# A helical minibinder against an Acidobacteriota lipocalin-domain protein

The starting design is a 63-residue minibinder that lays its first helix across strands and loops of a lipocalin/cytosolic fatty-acid binding domain-containing protein from an Acidobacteriota bacterium.

Starting design: DAKELQQFLNQMEWMFQRFDDEKEKNPKNEKLRKLLEKVKKELQKIYKEFYPLYKKMKKEEQQ

Target: MRSALFLLFCWTALSAAERSTAPLRTVESFDPARYAGRWYEIARLPNKFQTACAGDVQVRYSLLDDGRLSVYNECREADGDLRSVQGVARRADPDEPASQLEVRFAPAWLSFLPVVWADYQVIDLAPDYSWAAVGEPTRRYFWLLSRAPRLDEGTLKGILQRAEAQGYDLSGLIRTPQKGMETAADGE

Structure prediction before any mutation:
């Protein structure tokens, strides 16, 4: 039993590592000024940073004079309190598409440390900037964002299928509760 | 105030996740892994000292 369990874990780990090393395709054209504004999180893969978020997850991006984006994340905790964090996003590499960013929420005086910058890659984007899919090369993080607190299910399904075609395992995806999504569903 | 302390604590939580991710990206770099674990443990001590203060300040601001 111990030997068989070890072999199974090794095989699974090798398969995951192979998928996580392939580069993600990111959108070729990306305008930070059009990307600015409020976004609602429609879905995400689970992560330790958002475990306290019960719903109403949203982010606001503002274009800064130097071309970076200020980042304001907010969510509602189970007790109704608002949880927030402020950070900044920048292009990861001037020789790569502008859709390949990195984000920092750590205090600004730690910005010199590479470890505090997380990959933020726009892998899918509506032509009118009404929704966006965000990932990173290890495929452990994924966010689906929309200008509205809900997204058409056909559109959502297509986005998820394209992400899965790039090696994402979305079986654990969380559909984020949003105020207004429930109201629209009830208002048929 | 409580909002500023909330921001600080949330930044720490995000950094803990960043340290864990970096360790996983560099599994063979024992020096880096040990450094990140040491820093994370010290930051966790600070977090545990400030979290009750945050809860107290939030309660006082709601009065």
């Amino acid at each position: 039993m111990r030997s068989a369990l070890f072999l199974l874990f090794c095989w699974t780990a090798l398969s995951a590592a192979e998928r996580s090393t392939a580069p993600l395709r990111t959108v070729e054209s990306f305008d930070p000024a059009r990307y600015a504004g409020r976004w609602y999180e429609i879905a995400r893969l689970p992560n330790k940073f958002q475990t306290a978020c019960a719903g109403d997850v949203q982010v606001r991006y503002s274009l800064l004079d130097d071309g970076r984006l200020s980042v304001y994340n907010e969510c509602r905790e189970a007790d109704g309190d608002l949880r927030s964090v402020q950070g900044v996003a920048r292009r990861a590499d001037p020789d790569e598409p502008a859709s390949q960013l990195e984000v920092r929420f750590a205090p600004a005086w730690l910005s010199f440390l590479p470890v505090v910058w997380a990959d933020y890659q726009v892998i899918d984007l509506a032509p009118d900037y009404s929704w966006a899919a965000v990932g990173e090369p290890t495929r452990r993080y994924f966010w689906l964002l929309s200008r509205a607190p809900r997204l058409d299910e056909g559109t959502l399904k297509g986005i998820l299928q394209r992400a899965e075609a790039q090696g994402y395992d979305l079986s654990g995806l969380i559909r984020t509760p949003q105020k207004g999504m429930e109201t629209a569903a009830d208002g048929e | 105030d409580a909002k500023e302390l909330q921001q600080f604590l949330n930044q720490m939580e995000w950094m803990f996740q960043r340290f864990d991710d970096e360790k996983e990206k560099n599994p063979k770099n024992e020096k880096l892994r040990k450094l990140l674990e040491k820093v994370k443990k010290e930051l966790q001590k600070i977090y545990k000292e400030f979290y009750p203060l945050y809860k107290k300040m939030k309660k006082e601001e709601q009065q």

Target residues are always labelled as such below, and all others belong to the binder. Midway along helix 1, Trp14 sits among target Phe49, Phe105, Val116 and their neighbours, while Arg18 hydrogen-bonds to the target backbone. On either side, Glu13, Asp20 and Glu24 form salt bridges with target Arg83, Lys48 and Arg140, respectively. Helix 2 reaches target Asp81 through Lys58.

All structures and substitution effects here come from computational prediction, not measurement. Each design is compared with its parent, the best design up to that point.

## 1. Q6E/D21E

Q6E/D21E lowers predicted affinity. Position 6 shifts its hydrogen bond from the backbone of target Leu82 to that of target Ser84, and Glu21 keeps the contacts with target Tyr141. Nearby, Asp20 loses its salt bridge and Gln17 and Glu24 lose packing, which may explain the decline.

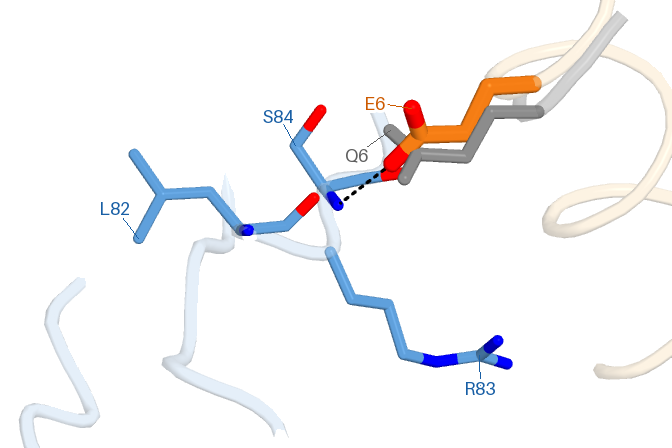
Q6E beside target Leu82, Arg83 and Ser84, with the old side chain gray, the new one orange and target residues blue. Each close-up shows one of several predicted models, with close polar atoms joined by dashes; a bond that most other predictions lack is treated as absent in the text.

## 2. R18G

With R18G, computed binding goes down sharply. Arg18 hydrogen-bonds to the backbone of target Val115 and Trp117 and rests against target Ala118. Glycine has no side chain to do this and tends to destabilize helices, and the binder can no longer be placed reliably.

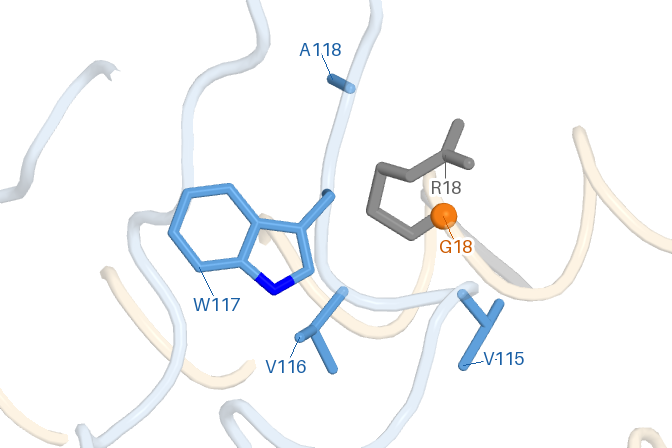
R18G with target Val115 through Ala118.

## 3. N10E/Q11L/E13Y/R18Y

N10E/Q11L/E13Y/R18Y is predicted to bind far more weakly. It replaces three side chains that hydrogen-bond to the target backbone, along with the salt-bridge partner of target Arg83. No dependable complex emerges, and losing Arg18 may be enough to account for that.

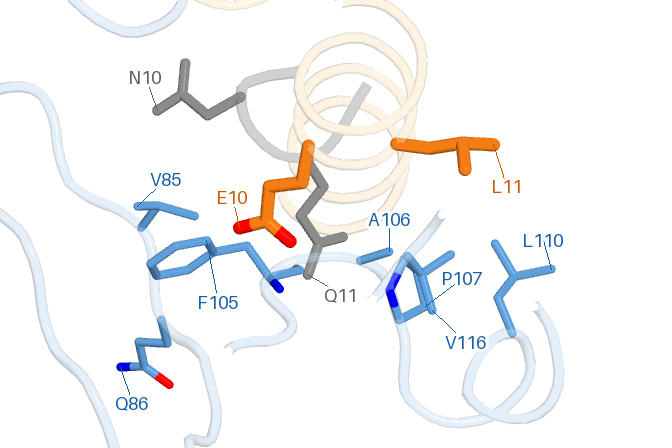
N10E and Q11L near target Val85, Gln86, Phe105 and Pro107.

## 4. K25D

K25D is expected to enhance affinity. Lys25 has no consistent partner, whereas Asp25 forms a salt bridge with target Arg140. Exchanging a positive charge for a negative one beside this arginine probably outweighs some packing lost by Trp14 and Glu24. This design becomes the parent.

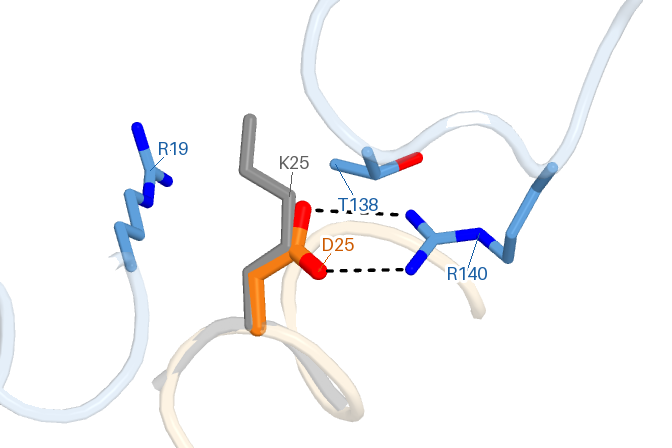
K25D near target Thr138 and Arg140, with the old binder overlaid on the new pose.

## 5. N10V/Y47H

Predicted affinity is higher with N10V/Y47H. Val10 gives up hydrogen bonds to target Arg83 and Ser84, but still packs against target Arg83 and Val85 and adds target Phe49. Gln17 also gains hydrogen bonds to the backbone of target Lys48 and Phe49. Position 47 makes no lasting contact before or after, so a nonpolar fit at position 10 is the likelier cause, though it is not tested alone. Both substitutions carry forward.

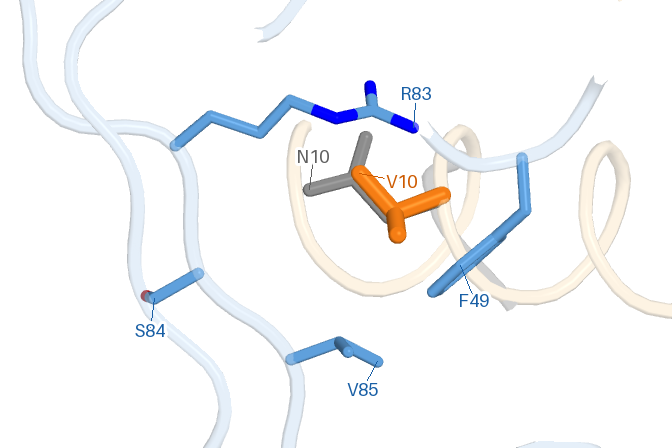
N10V among target Phe49, Arg83, Ser84 and Val85.

## 6. R18S/D21A/D25P/K58D

R18S/D21A/D25P/K58D is predicted to be strongly deleterious. It removes Arg18 and two acids that pair with target Arg140, puts proline in a helix, and makes position 58 acidic beside target Asp79 and Asp81. The resulting pose is uncertain, and any of these could contribute.

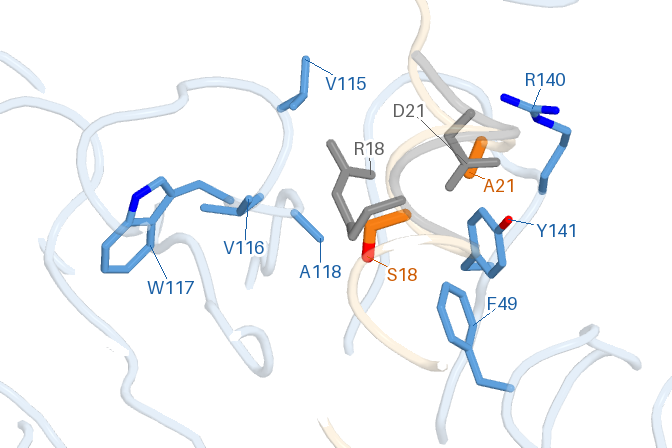
R18S and D21A with target Val115, Trp117, Arg140 and Tyr141.

## 7. K3T/Q6F/Q17S/F19W

Computed binding falls steeply with K3T/Q6F/Q17S/F19W. In the parent, Lys3 only grazes the target, Gln6 and Gln17 hydrogen-bond to its backbone, and Phe19 lies against target Val115. Lost hydrogen bonds or added bulk could be responsible, but there is no trustworthy pose to distinguish them.

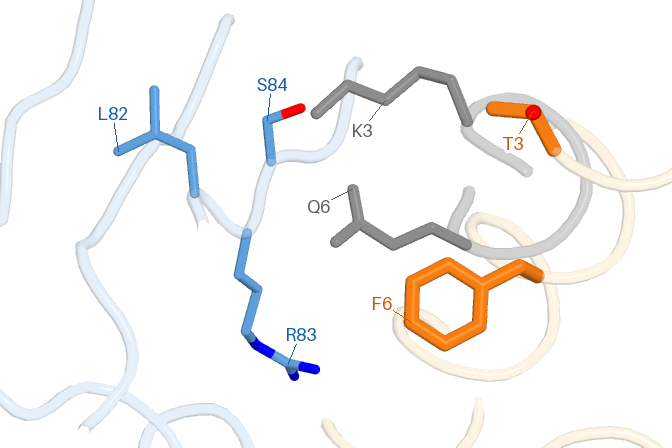
Q6F and K3T near target Leu82 through Ser84, with the variant overlaid on the parent's pose.

## 8. Q11P

Q11P is predicted to be neutral. Gln11 hydrogen-bonds to the backbone of target Phe105 and touches target Pro107, while proline leans on target Val85 instead. That hydrogen bond appears dispensable, although the contacts do not explain why the helix tolerates proline. The parent is kept.

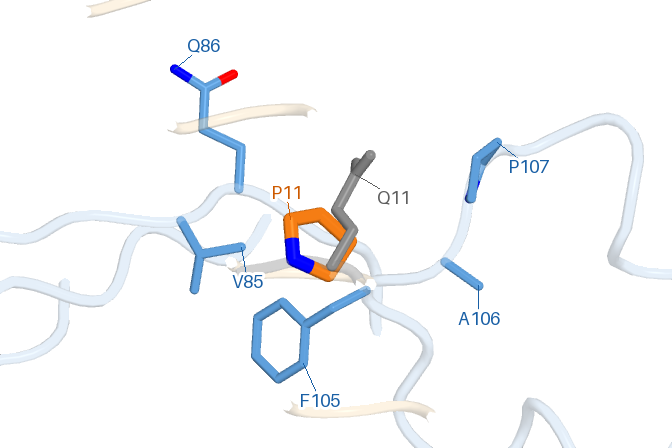
Q11P with target Val85, Phe105 and Pro107.

## 9. D20Q

D20Q is expected to reduce affinity. The uncharged glutamine loses the salt bridge to target Lys48, and Gln17 loses its contacts with target Lys48, Phe49 and Tyr141. The charge pair may therefore help hold this stretch of helix against the target loop.

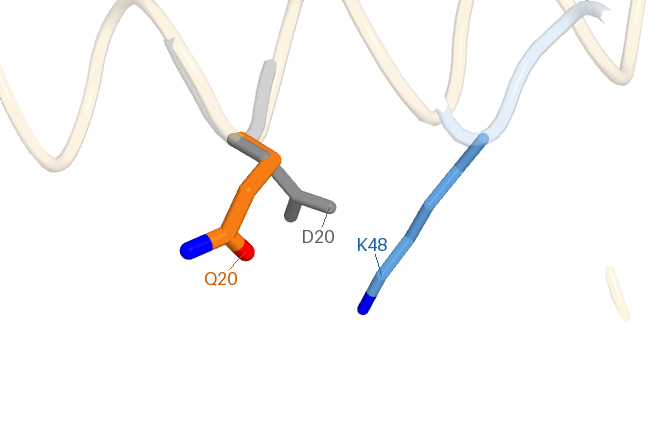
D20Q beside target Lys48.

## 10. F19E

Predicted affinity is much lower with F19E. Phe19 packs against target Val115, a nonpolar surface that a carboxylate would suit poorly. The variant has no reliable placement, suggesting that Phe19 matters more than its modest contact implies.

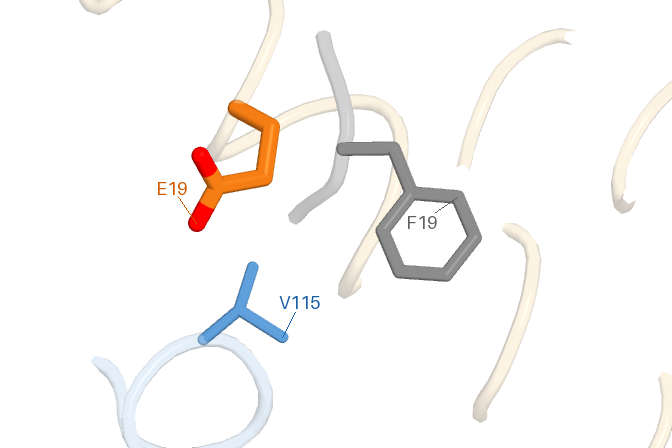
F19E beside target Val115, with the variant overlaid on the parent's pose.

## 11. V10E/D20V

V10E/D20V is predicted to bind much more weakly. It introduces a charge where valine meets target Phe49 and Val85, and removes the acid paired with target Lys48. Both changes plausibly hurt, but the modelled complex is too uncertain to show how.

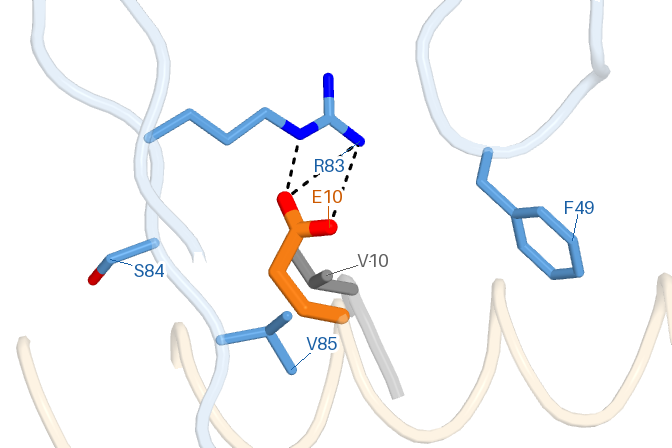
V10E among target Phe49, Arg83, Ser84 and Val85.

## 12. M15Q/D21L

M15Q/D21L brings a large drop in computed binding. Met15 packs against target Ala106 and Pro107, where polar glutamine may fit less well. Leucine cannot reproduce the salt bridge from Asp21 to target Arg140 or its hydrogen bond to target Tyr141. No clear binding mode remains.

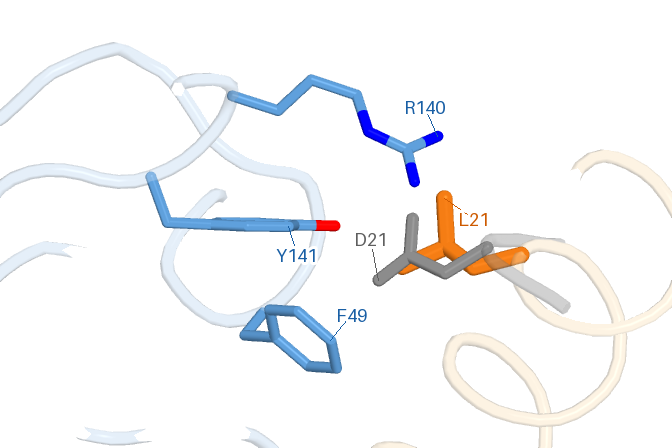
D21L with target Phe49, Arg140 and Tyr141.

## 13. W14Y/Q17M

W14Y/Q17M leaves predicted affinity about the same. Tyr14 occupies the tryptophan's site and adds hydrogen bonds to the backbone of target Val103 and Val116. Met17 loses the glutamine's hydrogen bonds but packs against target Phe49 and Tyr141. Gains and losses may cancel, and the parent stays.

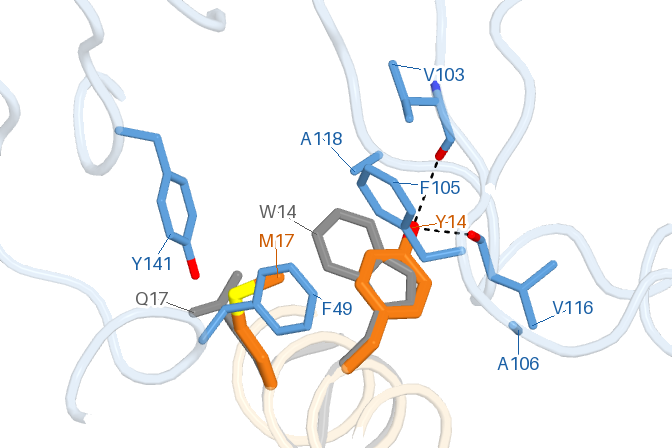
W14Y and Q17M among target Phe49, Val103, Val116 and Tyr141.

## 14. R18S

R18S is expected to reduce affinity greatly. Serine merely brushes target Val115, and the hydrogen bonds to the backbone of target Val115 and Trp117 disappear. Together with R18G, this suggests that the site needs arginine's reach and hydrogen-bond donors.

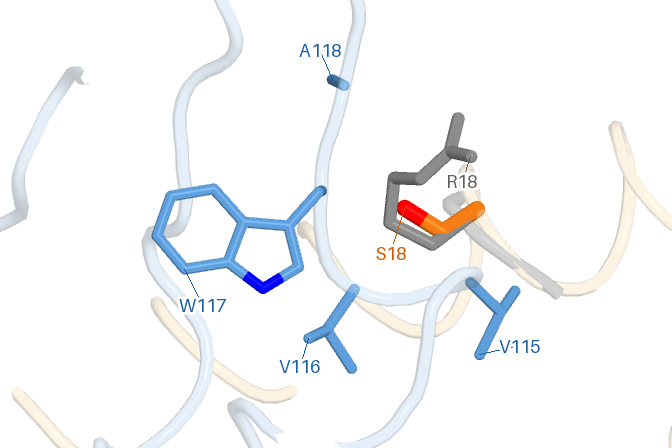
R18S with target Val115 through Ala118.

## 15. Q11M/E13L/R18F/E24L

For Q11M/E13L/R18F/E24L, computed binding goes far down. Nonpolar side chains replace Gln11, Arg18 and two acids that pair with target Arg83 and Arg140, leaving the pose unresolved. The loss of Arg18 could mask whatever the other substitutions do.

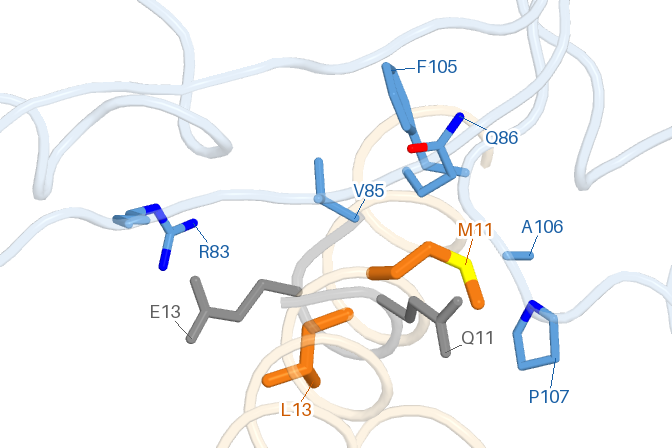
Q11M and E13L near target Arg83, Val85 and Phe105, with the variant overlaid on the parent's pose.

## 16. Q11I

Computed binding holds steady with Q11I. Isoleucine trades the glutamine's hydrogen bond for packing against target Val85 and Phe105, while Gln7 loses its contacts. As with proline, nonpolar contact seems an adequate replacement here. The substitution is not carried forward.

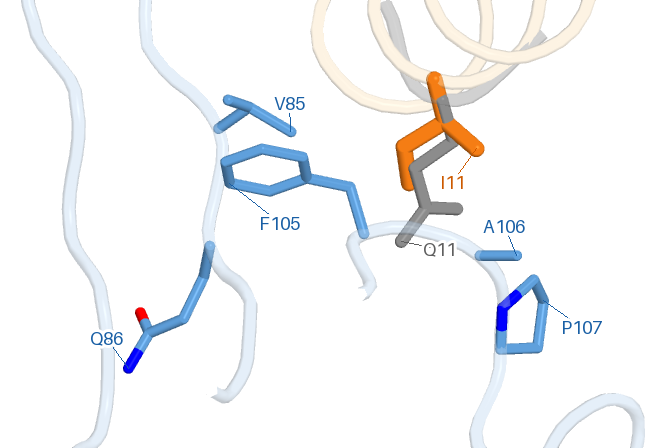
Q11I with target Val85, Gln86 and Phe105.

## 17. Q6N/W14I/F19V/K55H

Q6N/W14I/F19V/K55H is predicted to be highly deleterious. Ile14 touches target Phe49, Val85 and Phe105 but no longer reaches target Val103, Ala106 or Ala118. Val19 leaves target Val115, Asn6 loses the hydrogen bond to target Leu82, and His55 lacks the lysine's salt bridge to target Asp79. Shrinking both aromatic residues is a plausible cause, though the effects cannot be separated.

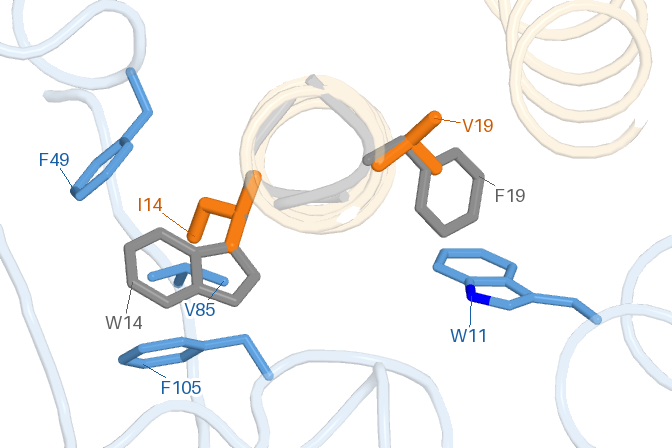
W14I and F19V with target Trp11, Phe49, Val85 and Phe105, the old binder overlaid on the new pose.

## 18. M12L/W14F/Q17M/V39T

M12L/W14F/Q17M/V39T is predicted to bind more tightly. Phe14 keeps most of the tryptophan's contacts, losing target Val103 and adding target Arg104 and Val116. Met17 again trades hydrogen bonds for packing against target Phe49 and Tyr141. Positions 12 and 39 have no persistent target contact, but could act through the binder's fold. Since W14Y/Q17M is predicted to be neutral, phenylalanine may suit this largely nonpolar site better than tyrosine, though no substitution is isolated. All four are kept.

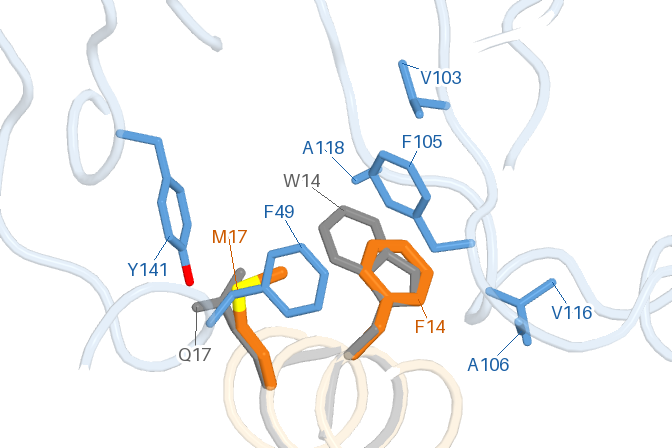
W14F and Q17M among target Phe49, Phe105, Val116 and Tyr141.

## The best design

Design 18 is the best overall, carrying N10V/M12L/W14F/Q17M/K25D/V39T/Y47H. Its interface is modelled with confidence, and its predicted affinity is far higher than that of the starting design.

Final sequence: DAKELQQFLVQLEFMFMRFDDEKEDNPKNEKLRKLLEKTKKELQKIHKEFYPLYKKMKKEEQQ

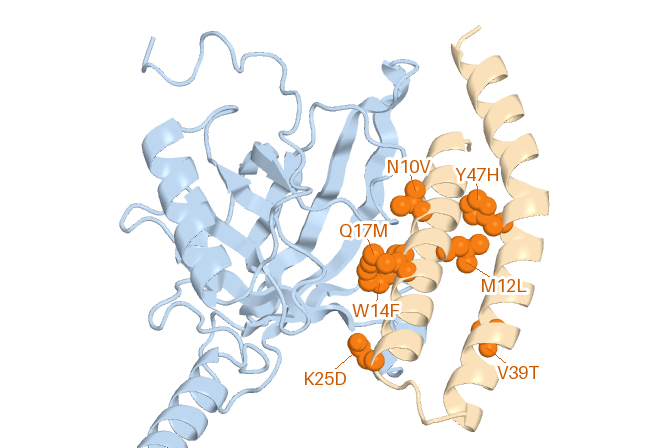
The final complex, with the target pale blue, the binder pale orange and side chains that differ from the start as orange spheres.

## What this target wants

The predictions favor a helix with a nonpolar centre: valine at position 10, an aromatic ring at 14 among target Phe49, Phe105 and Val116, and Phe19 against target Val115. Methionines at 15 and 17 extend this surface, though neither is tested alone. Arg18 appears to anchor the helix to the target backbone, since every design lacking it has much lower predicted affinity.

Around the centre, the predictions favor acids facing the target's basic residues: Asp20 for target Lys48, and Asp21, Glu24 and Asp25 for target Arg140, with Glu13 retained opposite target Arg83. The evidence is most direct at positions 20 and 25. Position 11 is permissive, accepting glutamine, proline or isoleucine.

The predictions argue against shortening Arg18, putting an acid into the nonpolar patch, shrinking the aromatic residues to aliphatic ones, or neutralizing the acids that form salt bridges.